The target was the pilus assembly protein PilP from Rhodobacterales, in a sequence that may represent a single domain, and the binder was a nanobody. PilP belongs to the machinery that assembles bacterial type IV pili. Structures and binding outcomes alike were computed from predicted complexes; nothing was measured.

The chemical problem was a mixed surface. Target strands presented the hydrophobic residues Ala63, Ile64, Val70, Val80, Leu81 and Met82 beside the polar or charged Asp65, Gln68, Gln78 and His79, while a neighbouring loop offered Gln22, Asn23 and Leu24. A binder had to cover the greasy patches without stranding the polar groups between them. Residues in both proteins are numbered sequentially along the chains shown, not by an antibody scheme.

Target sequence: MTTDTPTNVAASATMPDMLSLQNLAVIGVMMGQDAPAALIRSRRGDIARVTTGETAFGVTISAIDAAQVVLTDRAGTQHVLMVPGR

Starting nanobody sequence: QVQLVESGGGSAQPGGSLRLSCAVSGSTSNVAIVGWFRQAPGKQRELVARIILGFSMTNYADSVKGRFTISRDNGWNTVYLQSNSLKPEDSAVYYCNVALAARTLDEAKSYWGQGTQVTVSS

In silico complex, binder last:
């Protein structure tokens, strides 16, 4: 795979912070303890364990349940990611 | 593709009420967030109310809190904004917005309606 991807001017006109999201995914949730927690994986494979209100990889976790996680990005936009295996 | 049709706009007197509707159709299995935004002439588009469907969580702009209520019907195919105690400052084009749940943030998509005008006479 080549590393020489051209800069997409149309895409960069939308949001520089979209690059920091890096194909971010939820890989699991823990529901049986005091506060729910999510395991978040960046595109590079870095993993963070986060509870509601915590920030990782440029997003803040707004809600967690067994099926979905709500994230808020730096622009204030909310996103819902699915928990795998459901 | 998701299609959104807003309705229920129109004219009202101060203190009056309107109920806005957003009918959501098409490929709707992953709809996760429905929101209402508004834009008055010369102003930026602003969030009015949002509902996060899987959590039944709602958020309201401070300017409408206590006066506006977002809700959904059974099956969530229609989302409503009940707009009470209307003020001239509420005059704007109101837009419905839908965001889909996704596996990753790169796959996130959202859709906008065409808007419905609300005019509150002074």
């Amino acid at each position: 795979m080549t590393t020489d991807t051209p800069t997409n001017v149309a895409a960069s006109a939308t949001m520089p912070d979209m690059l920091s999201l890096q194909n971010l995914a939820v890989i699991g949730v823990m529901m049986g303890q005091d506060a729910p927690a999510a395991l978040i994986r960046s595109r590079r494979g870095d993993i963070a364990r986060v509870t509601t209100g915590e920030t990782a990889f440029g997003v803040t976790i707004s809600a967690i349940d067994a099926a979905q996680v709500v994230l808020t990005d730096r622009a204030g936009t909310q996103h819902v990611l699915m928990v795998p295996g459901r | 593709q998701v299609q959104l049709v807003e309705s229920g706009g129109g004219s009202a007197q101060p203190g009056g009420s309107l109920r806005l509707s957003c009918a959501v159709s098409g490929s709707t299995s992953n709809v996760a967030i429905v929101g209402w935004f508004r834009q008055a002439p010369g102003k930026q588009r602003e969030l009015v109310a949002r509902i996060i469907l899987g959590f039944s969580m709602t958020n309201y702009a401070d300017s409408v809190k206590g006066r506006f209520t977002i809700s959904r019907d059974n099956g969530w195919n229609t989302v409503y904004l009940q707009s009470n105690s209307l003020k001239p400052e509420d005059s704007a084009v109101y837009y419905c917005n839908v965001a889909l749940a996704a596996r990753t943030l790169d796959e996130a998509k959202s859709y906008w309606g065409q808007g419905t005008q609300v005019t509150v006479s002074s």

In the starting model, the first loop (CDR1) placed Ala32 and Ile33 near target Val80, and the second (CDR2) spread Arg50, Ile52, Phe55 and Met57 from Gln78 to Ala63. In the third (CDR3), Ala102 paired through its backbone with Val80 and Met82, and Leu105 did the same with Leu24. This design was the first template. Each variant was compared with the current template and replaced it only if predicted to bind better.

## Variant 1: Ile52Phe and Ala102Arg

Under Ile52Phe in CDR2 and Ala102Arg in CDR3, binding to the target was predicted to be worse, and the template was kept. Ile52 had touched target Val70; Phe52 kept that contact and added Gln78. Ala102 had contributed only its backbone pairing with Val80 and Met82, which Arg102 retained while its side chain hydrogen-bonded to His79. The added contacts therefore did not explain the result. One possible reason is the cost of placing a charged side chain beside a largely hydrophobic strand, but the two replacements were not separated.

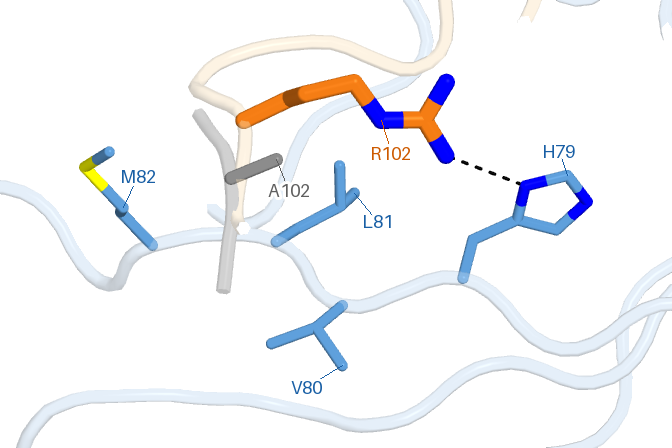
Ala102Arg near target residues His79, Val80, Leu81 and Met82, with the old side chain in gray, the new one in orange and the target's residues in blue. In every panel, a dashed line is a polar contact in that particular model; a bond that most other predictions lack is treated as absent in the text.

## Variant 2: Ile33Val and Leu105Ile

If Ile33Val in CDR1 and Leu105Ile in CDR3 were made, binding of this nanobody to the target would probably be severely compromised, according to the prediction. The template stayed in place. Ile33 had lain against target Gln78, His79 and Val80, whereas the smaller Val33 kept only marginal contact with Val80. Ile105 preserved its predecessor's contacts with Leu21, Leu24, His79 and Leu81, along with the backbone pairing to Leu24. The nanobody also settled differently on the target, and Met57 lost Ala63. The loss of side-chain volume at position 33 may have contributed, though the pair was tested together.

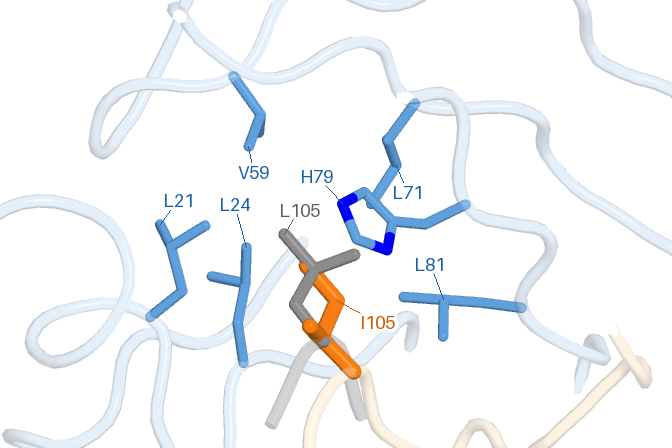
Leu105Ile near target residues Leu21, Leu24, Val59, Leu71, His79 and Leu81.

## Variant 3: Ile33Val and Ala102Asp

For the variant combining Ile33Val in CDR1 with Ala102Asp in CDR3, predicted affinity for the target fell steeply relative to the template, which was retained. In the template, Ile33 covered Gln78, His79 and Val80, and Ala102 paired with the backbone of Val80 and Met82. The variant's binding arrangement could not be modelled reliably, so no new contacts can be assigned to either residue. A negative charge at position 102, close to hydrophobic target residues, was a plausible liability, but its share cannot be separated from that of Val33.

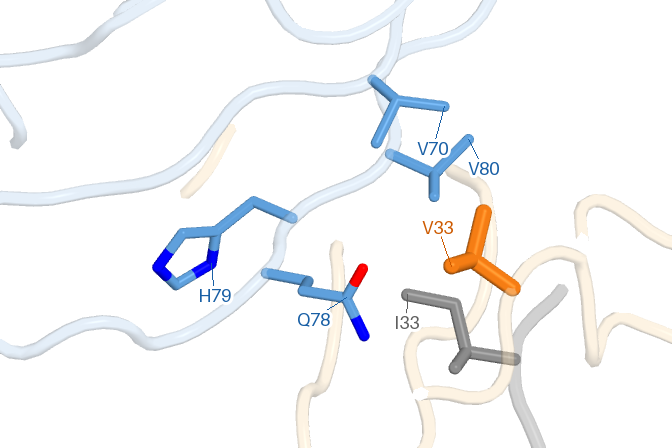
Ile33Val near target residues Val70, Gln78, His79 and Val80.

## Variant 4: Ala32Tyr

When Ala32Tyr in CDR1 was modelled, the complex with the target was predicted to be strongly destabilized, and the template did not change. The small Ala32 had rested against target Val80. Tyr32 held that contact and reached Gln68 as well, and neighbouring Ile33 gained Val70. Across in CDR2, however, Ile52 lost Val70 and Met57 lost Ala63. The much larger side chain may have disturbed the fit of CDR2, which would explain why a gain at position 32 itself did not help.

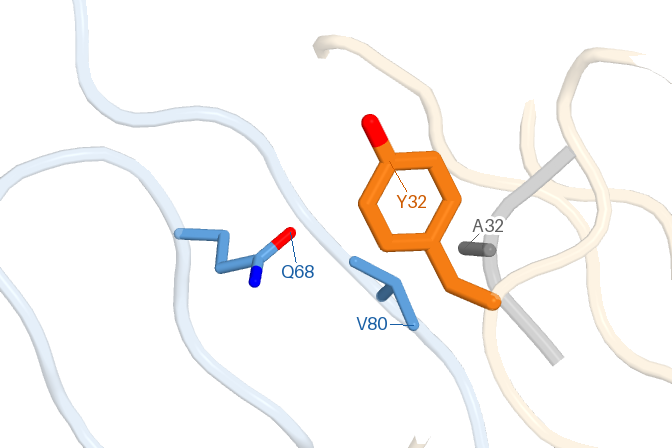
Ala32Tyr near target residues Gln68 and Val80.

## Variant 5: Asp106Asn

Grafting Asp106Asn onto the template, near the end of CDR3, was predicted to leave its grip on the target essentially unchanged. With no gain, the replacement was not carried forward. Asp106 had sat against target Asn23, and Asn106 moved to the adjacent Gln22. The two side chains are similar in size and both are polar, so the modest shift along a polar stretch of loop was consistent with the level result. The negative charge did not appear essential here.

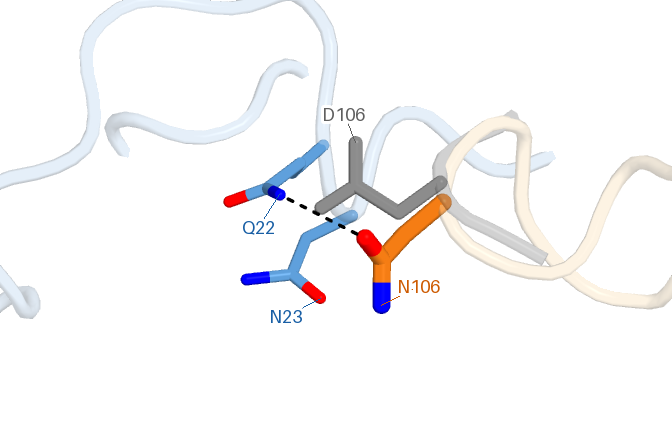
Asp106Asn near target residues Gln22 and Asn23.

## Variant 6: Phe55Thr and Asp106Lys

Per the model, Phe55Thr in CDR2 and Asp106Lys in CDR3 together probably lowered affinity for the target by a large margin. The template was again retained. Phe55 had the broadest reach of any CDR2 residue, touching target Ala63, Ile64, Asp65, Gln68 and Val70, while Asp106 touched Asn23. No dependable placement was obtained for the variant, leaving its new contacts unknown. Thr55 is far smaller than Phe and lacks an aromatic ring, so it probably could not cover the same area; the effect of reversing the charge at 106 remained unresolved.

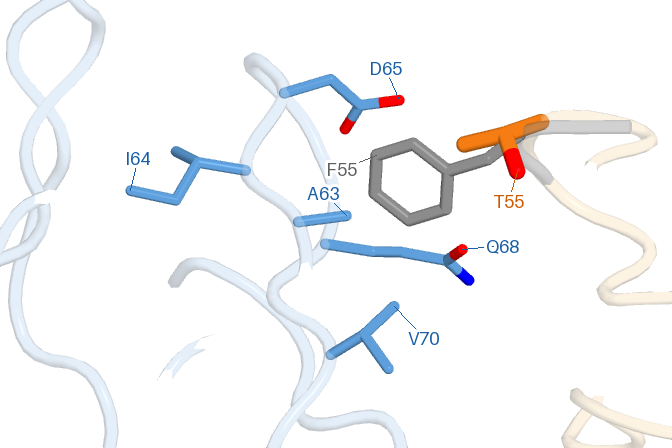
Phe55Thr, laid onto the earlier design's pose, near target residues Ala63, Ile64, Asp65, Gln68 and Val70.

## Variant 7: Gly54Ser and Ala101Asp

Under Gly54Ser in CDR2 and Ala101Asp in CDR3, binding to the target was predicted to be far worse, so the template stood. Gly54 had made only slight contact with target Asp65 and Gln68; Ser54 hydrogen-bonded to Gln68. Ala101 had touched Val80, and Asp101 kept that contact, added Met82 and also hydrogen-bonded to Gln68. Ile52 gained Gln78. On contacts alone the variant looked richer than the template. The unfavourable burial of a charge against Val80 and Met82 may have outweighed those gains, although neither replacement was tested alone.

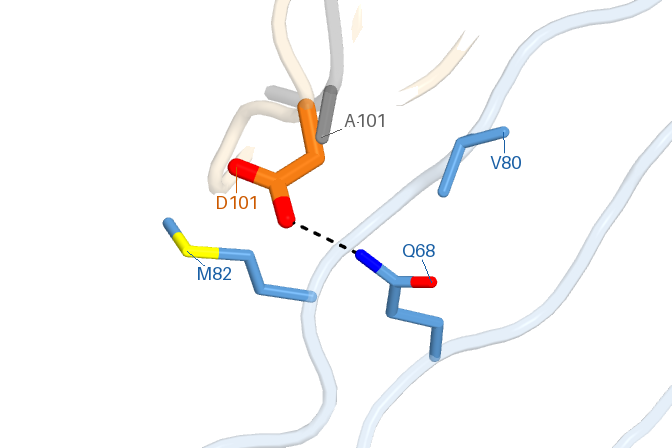
Ala101Asp near target residues Gln68, Val80 and Met82.

## Variant 8: Asn30Asp

If Asn30Asp in CDR1 were made, binding of this nanobody to the target would probably be nearly untouched, by the model's estimate. The template was not updated. Asn30 had no lasting contact with the target, and Asp30 only grazed Met82. In CDR3, Ala101 gained Met82 while Leu105 lost Leu21. Position 30 lay at the margin of the interface, which probably explains why a new charge there mattered so little.

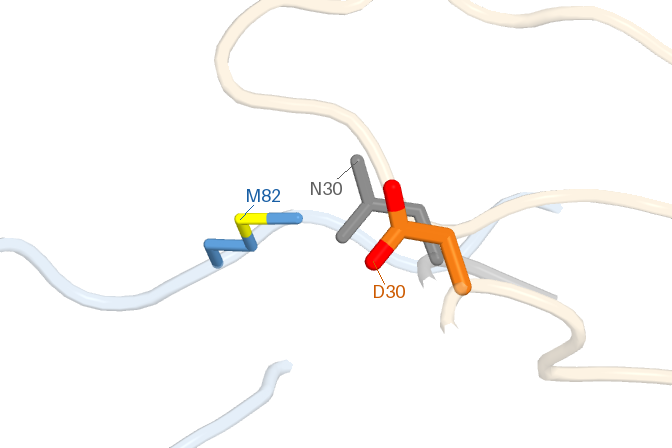
Asn30Asp near target residue Met82.

## Variant 9: Thr104Tyr

For the Thr104Tyr variant, predicted affinity for the target rose relative to the template, and Tyr104 was carried forward in a new template. Thr104, in CDR3, had touched only target Asn23. Tyr104 kept Asn23 and extended to Ala25, and the side chain of nearby Asp106 gained a hydrogen bond to the backbone of Asn23. The larger aromatic side chain probably covered more of this loop edge than threonine could. Because the replacement was made alone, the predicted gain can be assigned to it.

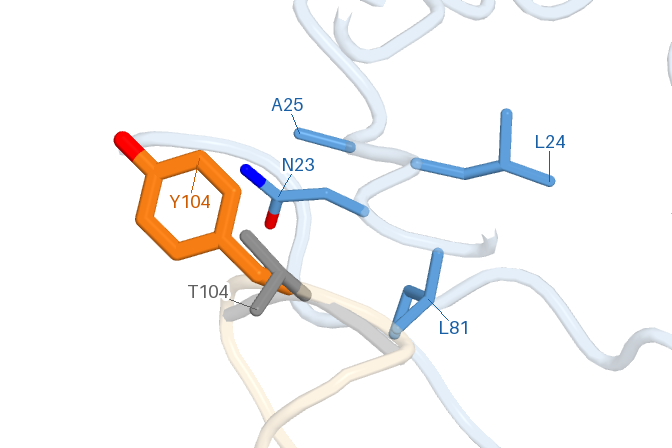
Thr104Tyr near target residues Asn23, Leu24, Ala25 and Leu81.

## Variant 10: Ile33Val and Gly54Val

When Ile33Val in CDR1 and Gly54Val in CDR2 were modelled on the Tyr104 template, the complex with the target was predicted to be strongly destabilized. That template remained in use. Val33 kept Val80 but gave up Ile33's contacts with Gln78 and His79. Gly54 had lightly touched Asp65 and Gln68, and Val54 made no lasting contact at all. Phe55 next door lost Ile64 and Gln68. Asp106 exchanged its side-chain bond to the backbone of Asn23 for other hydrogen bonds to the same residue, one of them from its own backbone. Reduced hydrophobic coverage was the likeliest reason, with the two contributions unseparated.

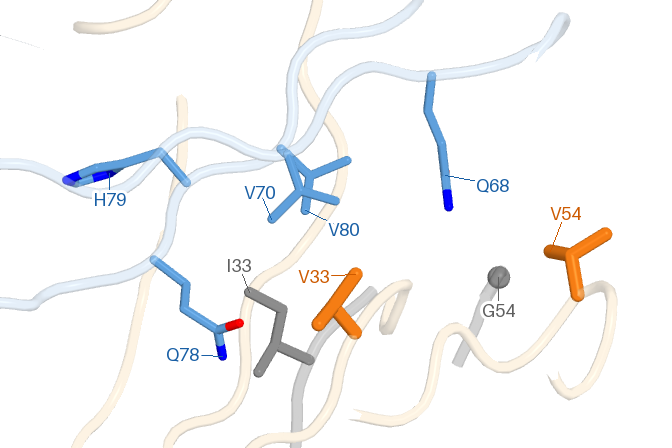
Ile33Val and Gly54Val near target residues Gln68, Val70, Gln78, His79 and Val80.

## Variant 11: Ile33Tyr and Arg50Pro

Grafting Ile33Tyr in CDR1 and Arg50Pro in CDR2 onto the template was predicted to leave its grip on the target about the same, and neither replacement was adopted. Tyr33 touched Val70, Gln78 and Val80, giving up His79 from Ile33's set. Arg50 had hydrogen-bonded to Gln78, a contact that Pro50 lost entirely. The nanobody's Asn97 and Phe37 moved in against Gln78, with the Asn97 side chain hydrogen-bonding to its backbone. Elsewhere, Phe55 lost Gln68 and Val70, and Ala101 lost Val80. These gains and losses may have offset one another.

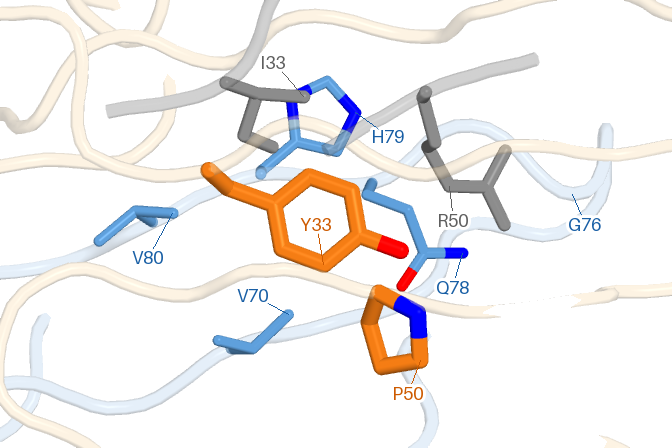
Ile33Tyr and Arg50Pro near target residues Val70, Gly76, Gln78, His79 and Val80.

## Variant 12: Leu100Phe and Ala102Ile

Per the model, Leu100Phe and Ala102Ile, both in CDR3, probably boosted affinity for the target. Both were carried forward, joining Tyr104 in the new template. Phe100 made the same slight contact with Val80 as Leu100 had. Ile102 kept the backbone pairing with Val80 and Met82, and its side chain added contact with Leu81, while Ala101 lost Val80. The extra hydrophobic contact at 102 was a reasonable explanation, but this variant alone could not divide the credit.

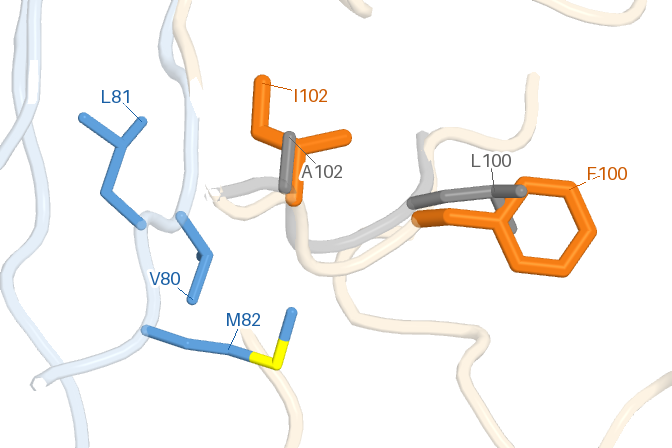
Ala102Ile and Leu100Phe near target residues Val80, Leu81 and Met82.

## Variant 13: Leu105Ile

Under Leu105Ile in CDR3, binding to the target was predicted to be worse, and Leu105 was kept. In this template Leu105 touched Leu24 and His79 and paired with the backbone of Leu24. Ile105 preserved all of this and even gained Leu21, but Asp106 lost its contact with Asn23. The two side chains are equally hydrophobic and differ in where they branch, so shape, rather than greasiness, may have been the issue. The contacts showed only a small part of it.

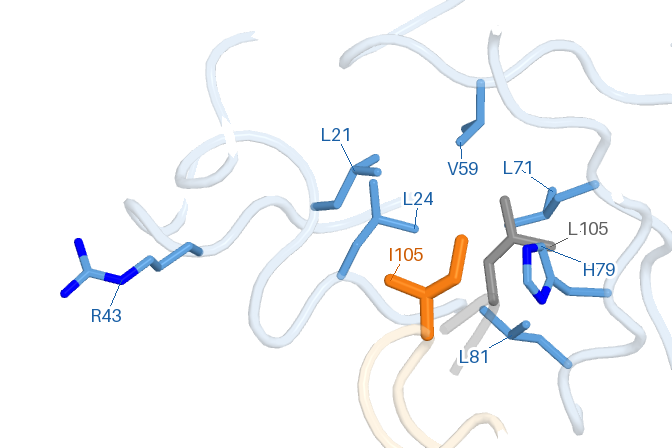
Leu105Ile near target residues Leu21, Leu24, Arg43, Val59, Leu71, His79 and Leu81.

## Variant 14: Arg50Lys

If Arg50Lys in CDR2 were made, binding of this nanobody to the target would probably be little altered, the prediction indicated. The template kept Arg50. Both side chains hydrogen-bonded to target Gln78 and lay against it; the only recorded loss was Ile33's contact with His79. Lysine, like arginine, is long and positively charged, which probably let it fill the same role.

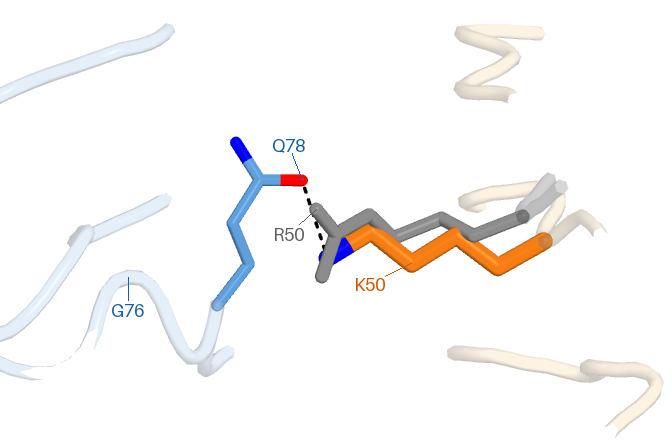
Arg50Lys near target residues Gly76 and Gln78.

## Variant 15: Ile33Phe and Phe55Tyr

For the variant carrying Ile33Phe in CDR1 and Phe55Tyr in CDR2, predicted affinity for the target fell far below that of the template, which was retained. Phe33 kept only Gln78, losing His79 and Val80. Tyr55 lost Ile64 but held Ala63, Asp65, Gln68 and Val70, and its side chain hydrogen-bonded to the backbone of Asp65 and Gln68. Those new bonds did not rescue the variant. The poorer coverage by Phe33 may have weighed more heavily, but the paired test left this open.

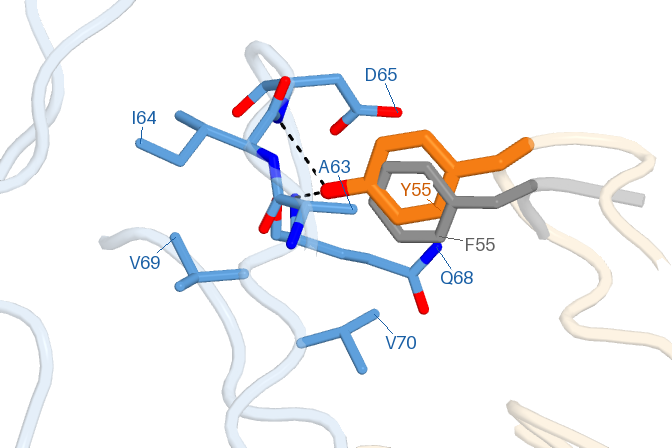
Phe55Tyr near target residues Ala63, Ile64, Asp65, Gln68, Val69 and Val70.

## Variant 16: Ile102Ala

When Ile102Ala in CDR3 was modelled, the complex with the target was predicted to be destabilized, and Ile102 stayed. Ala102 retained the backbone pairing with Val80 and Met82 but lost the side-chain contact with Leu81. Ala101 regained Val80, and Arg103 touched Pro84 and hydrogen-bonded through its side chain to the backbone of Val26. These gains did not compensate. With Phe100 and Tyr104 held constant, the comparison isolated a predicted benefit of Ile102, probably from its larger hydrophobic side chain.

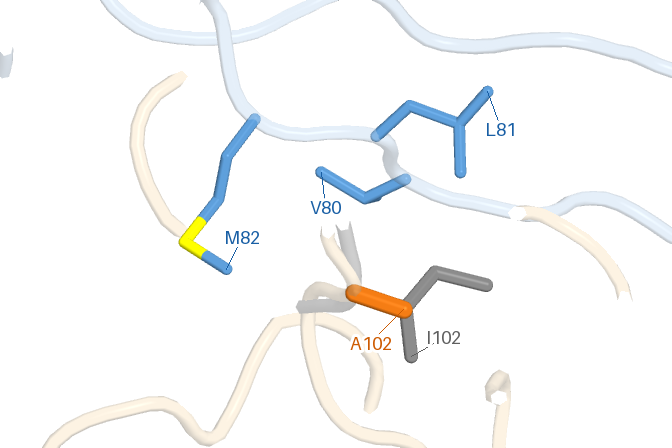
Ile102Ala near target residues Val80, Leu81 and Met82.

## Variant 17: Ala32Tyr and Ile52His

Grafting Ala32Tyr in CDR1 and Ile52His in CDR2 onto the template was predicted to loosen its grip on the target greatly, so neither was adopted. Tyr32 again touched Gln68 as well as Val80. His52 held Val70 but lost Ile52's contact with Gln78, while Ala101 regained Val80. Tyr32 had also been predicted to be highly unfavourable alone, in the earlier template, and its bulk may have been harmful here too. The more polar His52 may have added to the loss, but its own effect was not isolated.

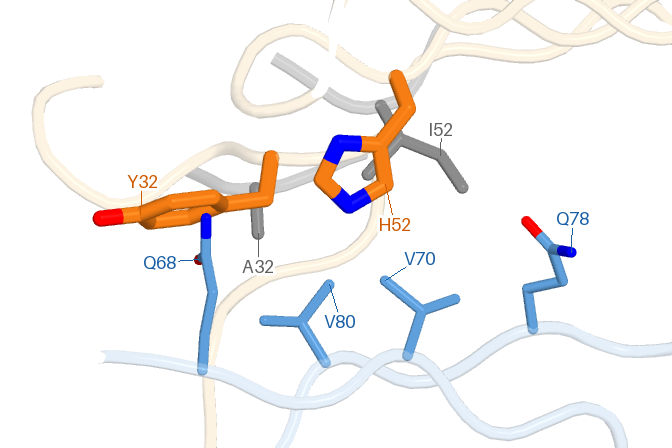
Ile52His and Ala32Tyr near target residues Gln68, Val70, Gln78 and Val80.

## Resulting design

The best design overall was the template established by variant 12, carrying Leu100Phe, Ala102Ile and Thr104Tyr. It was predicted to bind far better than the starting nanobody.

Final nanobody sequence: QVQLVESGGGSAQPGGSLRLSCAVSGSTSNVAIVGWFRQAPGKQRELVARIILGFSMTNYADSVKGRFTISRDNGWNTVYLQSNSLKPEDSAVYYCNVAFAIRYLDEAKSYWGQGTQVTVSS

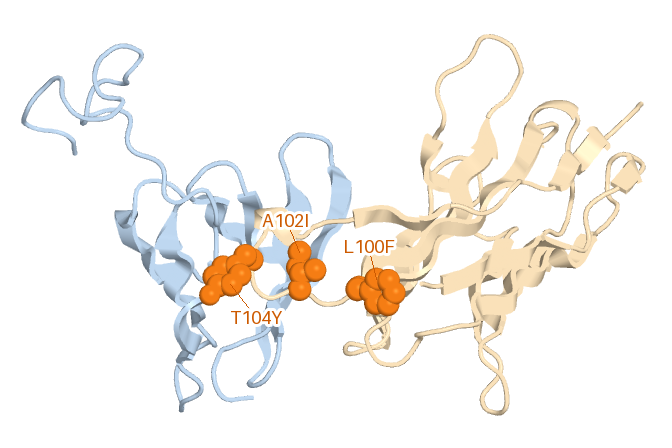
The whole final complex, with the target in pale blue, the nanobody in pale orange and the side chains that differ from the start as orange spheres.

## What this target wants from a binder

The predictions favoured a binder that covered the strand hydrophobics closely and kept its polar groups for the places that could use them. In CDR3, position 102 wanted a medium-sized hydrophobic side chain: isoleucine was favoured over alanine in a direct comparison, and arginine and aspartate appeared only in weaker pairs. Position 104 favoured tyrosine, which spanned Asn23 and Ala25. Position 105 favoured leucine over the closely related isoleucine. Phe100 belonged to the best design, but its own contribution was never isolated.

In CDR1, position 32 wanted to stay small. Position 33 appeared to need broad coverage of Gln78, His79 and Val80: valine featured in three strongly unfavourable pairs and phenylalanine in another, while tyrosine was tolerated alongside Pro50. In CDR2, Phe55 covered the widest hydrophobic area, and both pairs that replaced it were predicted to be far worse. Ile52 likewise did best unchanged, though it was never tested alone. Arg50 could become lysine with little predicted effect, which suggests that a long, positively charged side chain suits Gln78 without being strictly required.

The edges were more forgiving. Asn30Asp and Asp106Asn each had little predicted effect, although lysine at 106 was seen only in a poor pair. The main things to avoid were bulk at position 32, lost hydrophobic coverage at 33 and 55 and, more tentatively, charge at 101 or 102 against Val80 and its neighbours. Several variants gained hydrogen bonds and were still predicted to bind worse, so added contacts were no substitute for a good hydrophobic fit.